# A nanobody against YhbY, side chain by side chain

The starting design was a 113-residue nanobody modelled against the bacterial RNA-binding protein YhbY.

Target sequence: MKLSSKQRKYLETLAHDLEPMVRIGKGGVTPTLIQSVIDNLKAQELVKVKILDNASVEKEDVADVLVEHADCTLVRIIGRVLILFRPKDEEKKRRIVLPADHEAD

Starting nanobody: QVQLQESGGGLVQPGGSLRLSCAASGTDVSLNVMGWYRQAPGKERELVASIISADITKYAESVEGRFTISRDNVKNTLYLQMNSLKPEDTAMYYCRDVTRASWGQGTQVTVSS

In silico complex, binder last:
Amino acid sequence: MKLSSKQRKYLETLAHDLEPMVRIGKGGVTPTLIQSVIDNLKAQELVKVKILDNASVEKEDVADVLVEHADCTLVRIIGRVLILFRPKDEEKKRRIVLPADHEAD
Amino acid sequence: QVQLQESGGGLVQPGGSLRLSCAASGTDVSLNVMGWYRQAPGKERELVASIISADITKYAESVEGRFTISRDNVKNTLYLQMNSLKPEDTAMYYCRDVTRASWGQGTQVTVSS
């Protein structure tokens, strides 16, 4: 999914007060961690994932892995926190309504 | 320390088959997200196939139906069976322990007449 600049800023604003629901530690990006990201995205559509200080993984690498394997979109990386987005498949069940993507350039 | 050793690459004609192997040590392929990636000349490295869990695999669209990822937990080895090979499959193929963020050194696959 591709997000416009307006849509990214909207999602960042919504994410500002969210707690990180998933944390990555020394074990890295495990199957259980990916499933937790999937489950949280299905429930909330917008999720923060925090990479703990003791994790040996790189944030850009983690972002690529989660986009590839949790079927989501990277909104932004702020420090050691990844903001991920996946809207619900059924449009009428969506919690987050993105602003229109047709904006002046 | 995670070590991943790929083998099974080589030169093959279009339509041929190869099986890549990745012997792992210092990690358990049955417990981690494991994958095969490839990098063609002038292109970025891309995901080819991964095993996320015992029941969940993921394939790039360009290889779906032709490639099969699998693992042997007794031998601690990851495999990629590559059938119906095409010239566009020519690349360096890398084994990856995605969970531990570790890469193998790669094995070359060349599909040419």

None of these binders was made or assayed, so every structure and binding effect is a prediction. Residues are numbered sequentially along each chain, not by an antibody scheme.

Picture the nanobody lying across the target's helices and a neighbouring loop. Its Val33, in CDR1, rested on target Pro31 and Ile34. From CDR2, Ser50 hydrogen-bonded to target His69, Ile52 lay against Ile34 and His69, and Lys58 reached Glu68, as did framework residues Tyr37 and Leu47. In CDR3, Val98 covered target Val65, while Thr99 met the target's loop at Val29 and Thr30.

## CDR1 and CDR3

The first design carried L31T, in CDR1, and ranked about level with the start. Leucine had only grazed target Pro31, and threonine did the same. The start remained the incumbent, the best design so far and the basis for the next mutation.

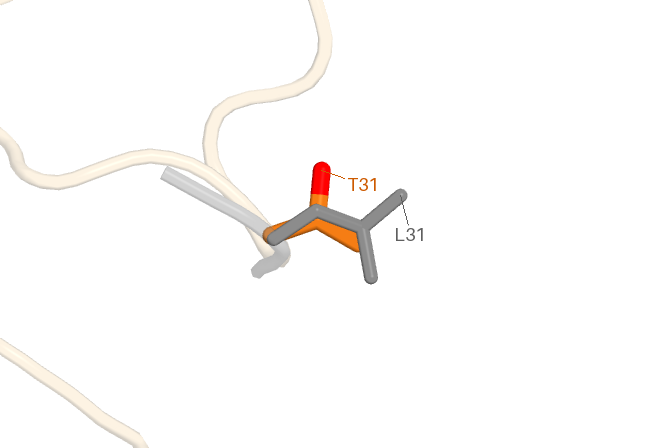
L31T, with no target residue near enough to draw; close-ups show the old side chain in gray, the new in orange and target residues in blue. These views use one predicted model apiece and draw its polar contacts as dashes; the text counts only contacts that most of the models share.

Next came A101F, in CDR3, and it was predicted to bind better. Alanine had just brushed target Val57, whereas phenylalanine lay against Val29, Val57, Asp61, Val62 and Val65. Binder Tyr37 also gained packing against target Glu68. That valine-rich patch is largely hydrophobic, and the ring probably covered surface that a methyl group could not reach. This design became the incumbent.

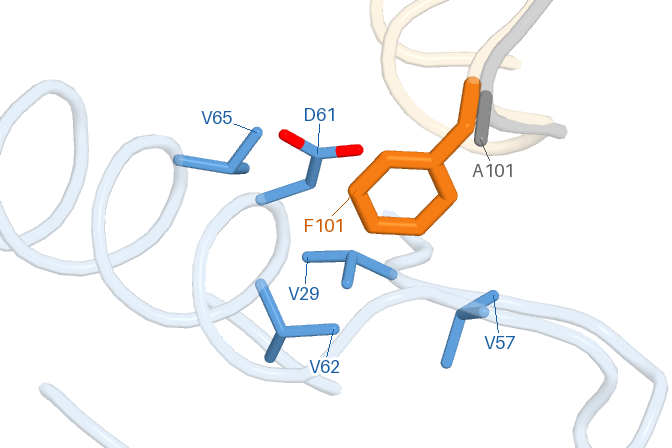
A101F with target Val29, Val57, Asp61, Val62 and Val65.

## Along CDR2

With S53N, in CDR2, predicted binding was essentially unchanged. Serine had no consistent partner, and asparagine only skimmed target Pro31, so the incumbent stayed.

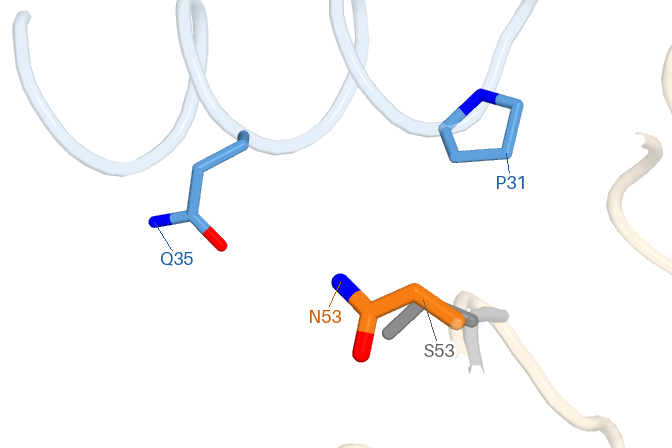
S53N with target Pro31 and Gln35.

Farther along CDR2, K58Y ranked far lower. In the incumbent, lysine lay against target Glu68, hydrogen-bonded to its backbone and formed a salt bridge with Asp71. Tyrosine held no lasting contact. The broad, rigid ring presumably fitted poorly, giving up those interactions with nothing in return.

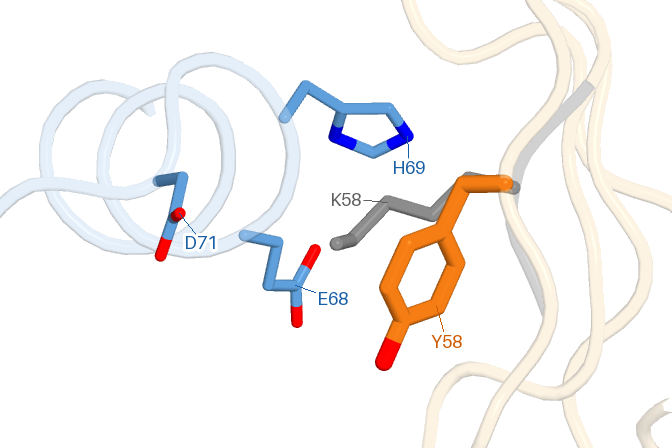
K58Y with target Glu68, His69 and Asp71.

## Around the target's Val29 and Pro31

Under T99L, in CDR3, computed binding went down sharply. Threonine had made a backbone-to-backbone hydrogen bond with target Val29 and a further bond to that backbone, plausibly through its hydroxyl. Leucine touched Val29, Thr30 and Pro31 but made neither bond, and binder Phe101 came away from target Val29, Val57 and Val62. A new salt bridge from binder Arg96 to target Glu68 evidently did not compensate.

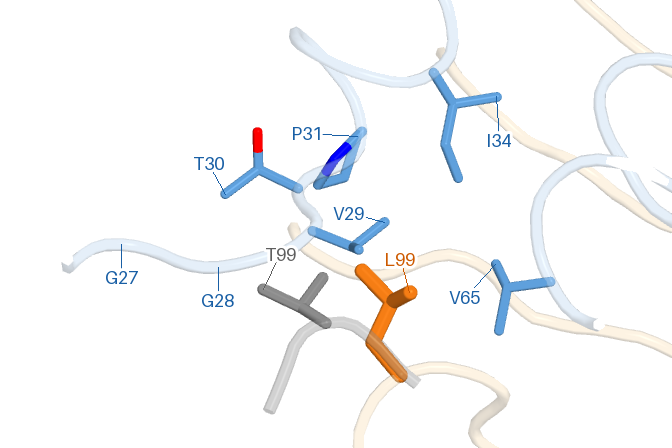
T99L with target Gly27 through Pro31, Ile34 and Val65.

The CDR3 mutation F101D made predicted binding much weaker. In place of a ring covering valines, a negative charge now sat close to target Asp61, which probably repelled it. Binder Arg96 gained a salt bridge with Asp61, but Tyr37 lost its packing against target Glu68, and Thr99 lost its backbone-to-backbone bond with target Val29.

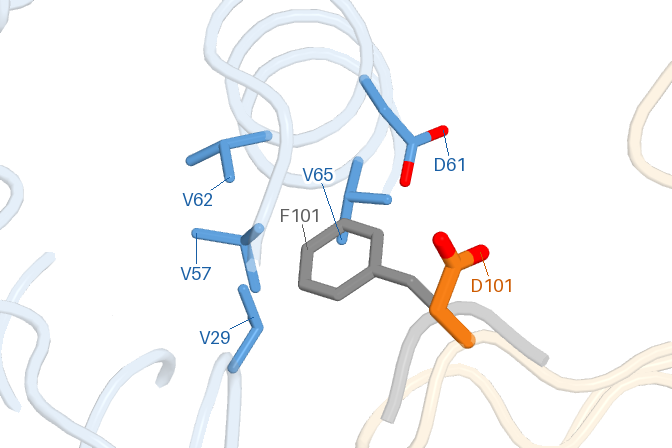
F101D with target Val29, Val57, Asp61, Val62 and Val65.

Back in CDR1, L31V left the ranking about where it was. Valine, like leucine, made only glancing contact with target Pro31, and it was not kept.

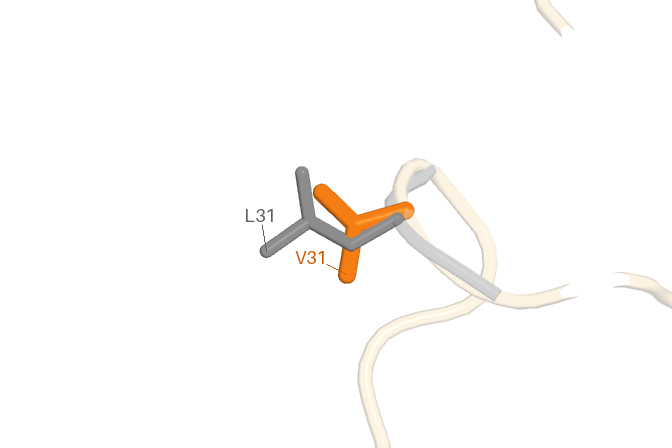
L31V, with no target residue near enough to draw.

The design with T99A, in CDR3, was predicted to bind far worse. Alanine still leaned on target Val29, but the hydrogen bonds and the Thr30 contact disappeared, and binder Phe101 lost touch with Val29. A larger and a smaller side chain had now both shed the same bonds, suggesting that threonine's hydroxyl and shape helped hold CDR3 in register.

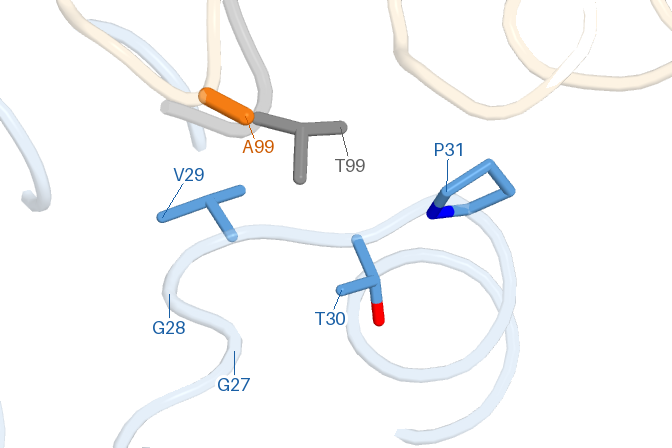
T99A with target Gly27 through Pro31.

## Facing the target's helices

In CDR2, I52S ranked far below the incumbent. Isoleucine had spanned target Ile34 and His69; with serine, the nanobody could not be placed reliably. There were thus no new contacts to interpret, though lost hydrophobic packing was a plausible cause.

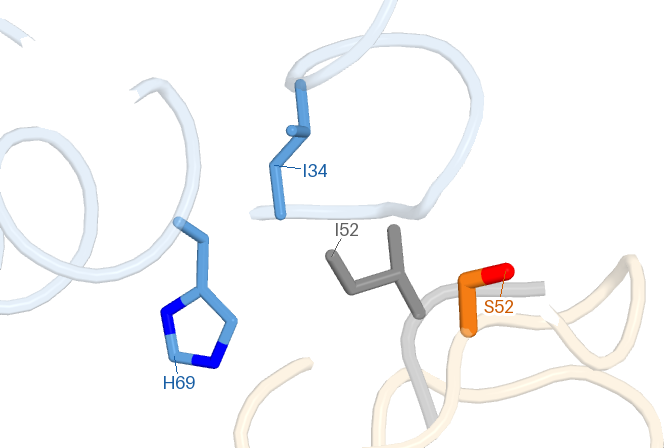
I52S laid onto the earlier design's pose, with target Ile34 and His69.

Predicted binding was weaker with N32R, in CDR1. Asparagine and arginine each scarcely reached target Pro31, so the contacts did not explain the drop.

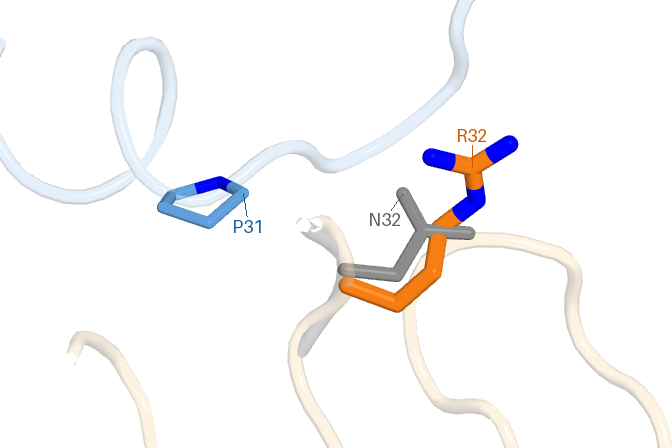
N32R with target Pro31.

Then came S50K, in CDR2, and computed binding went down a long way. Serine's hydrogen bond to target His69 gave way to salt bridges with Asp61 and Asp64, plus packing against Asp64. Meanwhile binder Tyr37, Leu47 and Ile52 lost their packing against target Glu68, His69 and Ile34, respectively. The long lysine apparently shifted the pose, a reminder that new salt bridges can come at the expense of the wider interface.

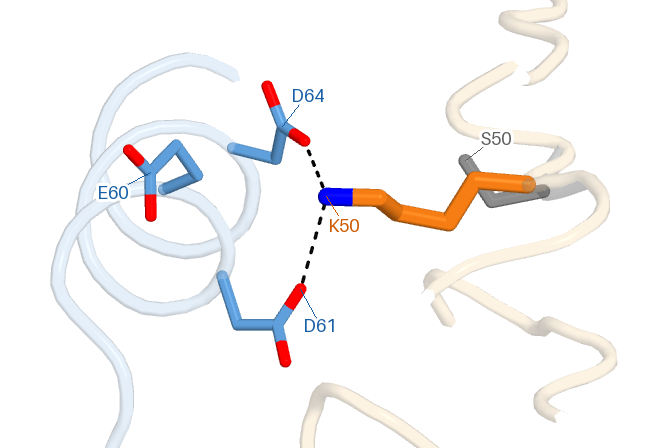
S50K, with the old binder laid onto the new pose, beside target Glu60, Asp61 and Asp64.

Nearby, I52Q was predicted to bind much worse. Where isoleucine had nestled against target Ile34 and His69, glutamine merely grazed Pro31 and Ile34. Binder Leu47 also lost its packing with target His69, and Lys58 with Glu68. Glutamine has comparable bulk, so its polarity or shape seemed the likelier problem.

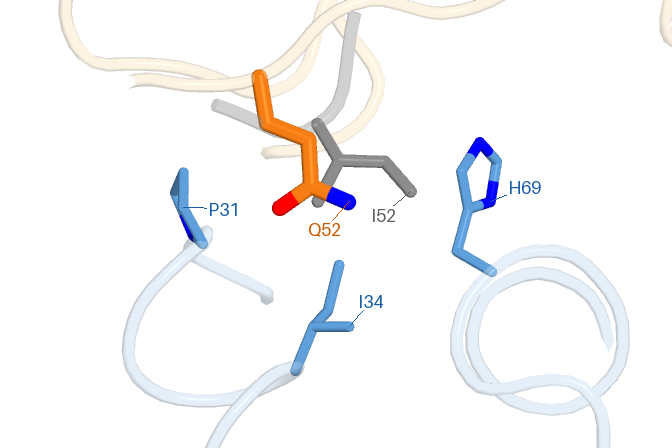
I52Q with target Pro31, Ile34 and His69.

With F101Y, in CDR3, the design ranked far lower. Tyrosine kept phenylalanine's contacts with target Val57 and Asp61 but lost Val29, Val62 and Val65, and binder Thr99 lost its backbone-to-backbone bond with Val29. The only chemical difference was a hydroxyl, which the valine patch probably could neither accommodate nor satisfy with a hydrogen bond.

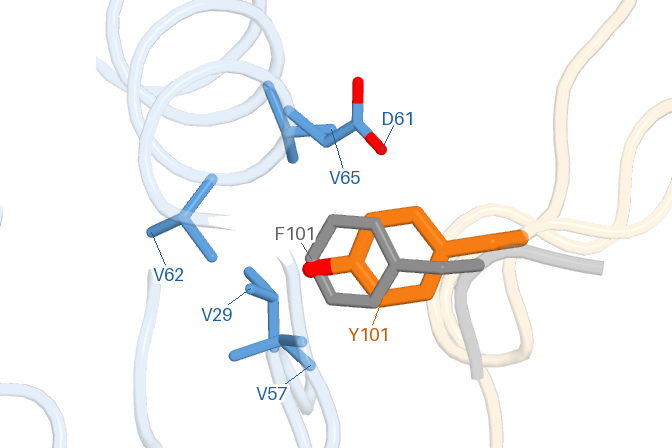
F101Y with target Val29, Val57, Asp61, Val62 and Val65.

For S50N, in CDR2, predicted binding was far weaker. Serine had bonded to target His69, but the asparagine design gave no trustworthy pose. Taken with lysine, this hinted that there was little room for a larger side chain.

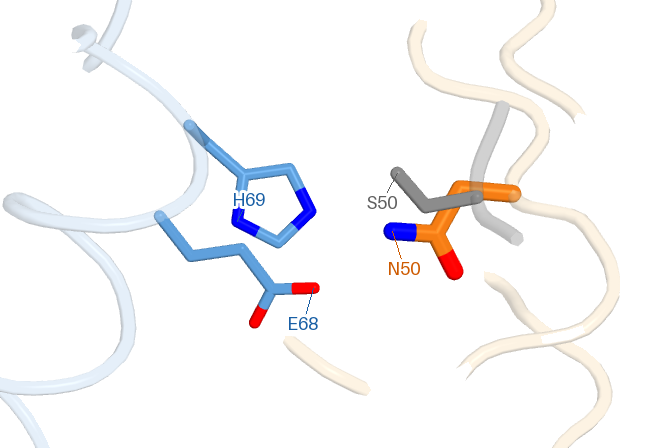
S50N with target Glu68 and His69.

The CDR2 mutation I52D sent computed binding steeply down. No dependable arrangement emerged to compare with isoleucine's packing against target Ile34 and His69. Burying a charge is costly, and serine, glutamine and aspartate together pointed to a need for a nonpolar residue here.

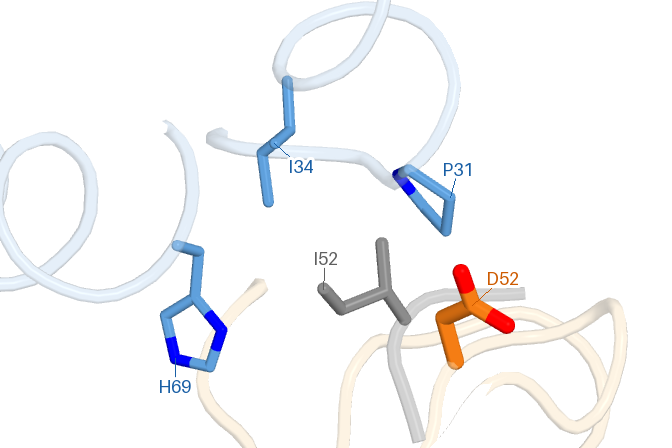
I52D with target Pro31, Ile34 and His69.

## The Val29 loop, His69 and Pro31

In CDR3, T99P was predicted to bind far worse. Its pose was too uncertain to read. Proline lacks both a backbone NH and a hydroxyl, and it restricts the chain, so it probably could not reproduce threonine's bonds to target Val29.

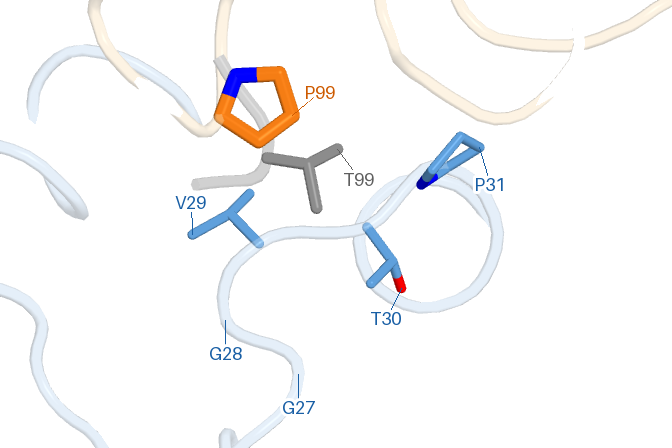
T99P with target Gly27 through Pro31.

With K58I, in CDR2, predicted binding was stronger. Isoleucine gave up lysine's contacts with target Glu68 and Asp71 and settled against His69, where binder Ser50 also gained packing. The charge was therefore dispensable. A compact, branched side chain may have fitted against the histidine in a way tyrosine could not. This design, retaining Phe101, became the incumbent.

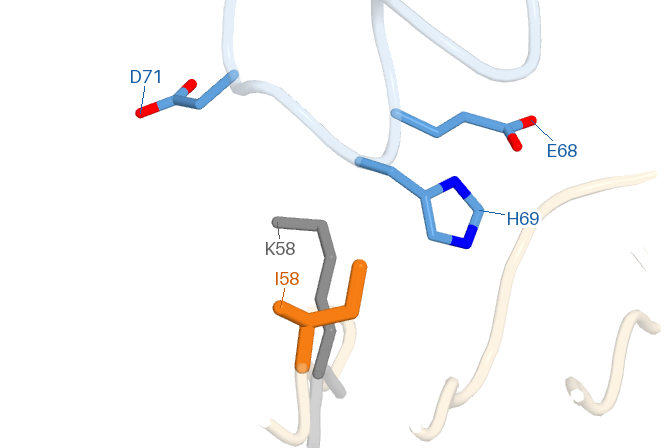
K58I with target Glu68, His69 and Asp71.

On that background, T99A was tried again and ranked far lower. Alanine now hardly reached target Val29, and threonine's hydrogen bonds and Thr30 packing were gone. The gain in CDR2 evidently did not make up for this loss in CDR3.

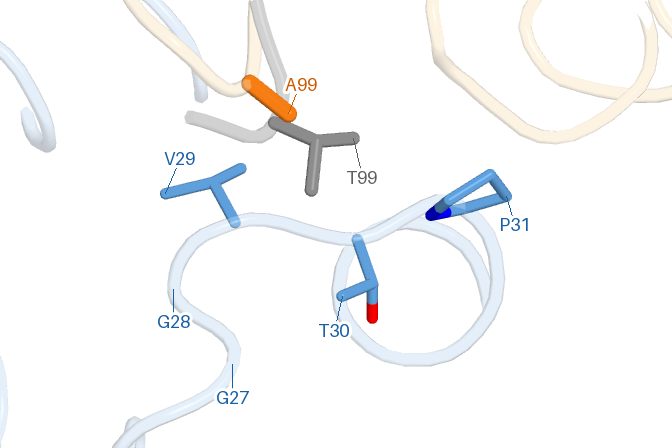
T99A with target Gly27, Gly28, Val29, Thr30 and Pro31.

Repeating L31T, in CDR1, left computed binding about the same. Either side chain only brushed target Pro31, and the incumbent stood.

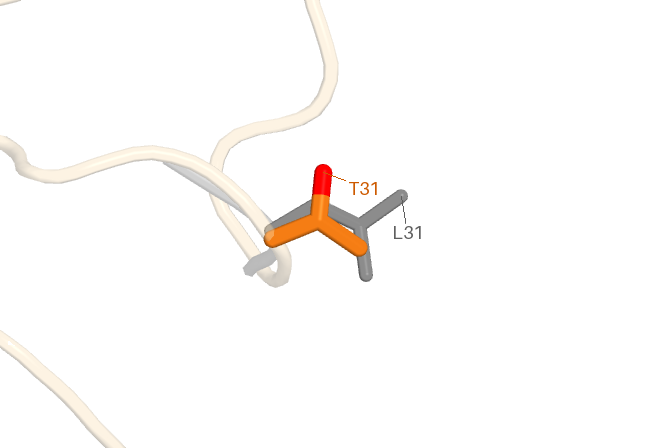
L31T, with no target residue close enough to show.

## The whole interface

The best design carried A101F and K58I. It ranked far higher than the start, and its interface was predicted with confidence.

Final nanobody: QVQLQESGGGLVQPGGSLRLSCAASGTDVSLNVMGWYRQAPGKERELVASIISADITIYAESVEGRFTISRDNVKNTLYLQMNSLKPEDTAMYYCRDVTRFSWGQGTQVTVSS

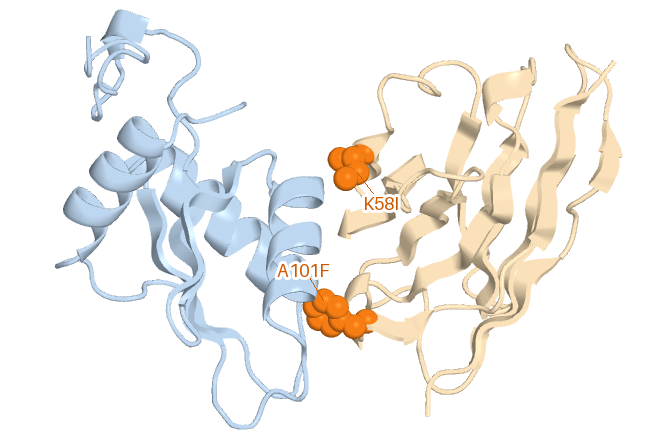
The final complex, with the target pale blue, the binder pale orange and the side chains changed by A101F and K58I as orange spheres.

So what did YhbY want from a binder? The predictions favored well-fitted hydrophobic side chains: phenylalanine at 101 on the target's valine patch, isoleucine at 52 against Pro31, Ile34 and His69, and isoleucine at 58 against His69. They also favored small hydroxyl-bearing residues at the hydrogen-bonding sites, Thr99 for target Val29 and Ser50 for target His69. Binder Val33, Tyr37, Leu47 and Val98 completed the interface but were never varied.

The mutations tried at binder positions 31 and 53 made little difference. The predictions argued against polar residues at 52, larger ones at 50, aspartate or even tyrosine at 101, tyrosine at 58, arginine at 32, and replacements for Thr99 that sacrificed its bonds to the target's backbone.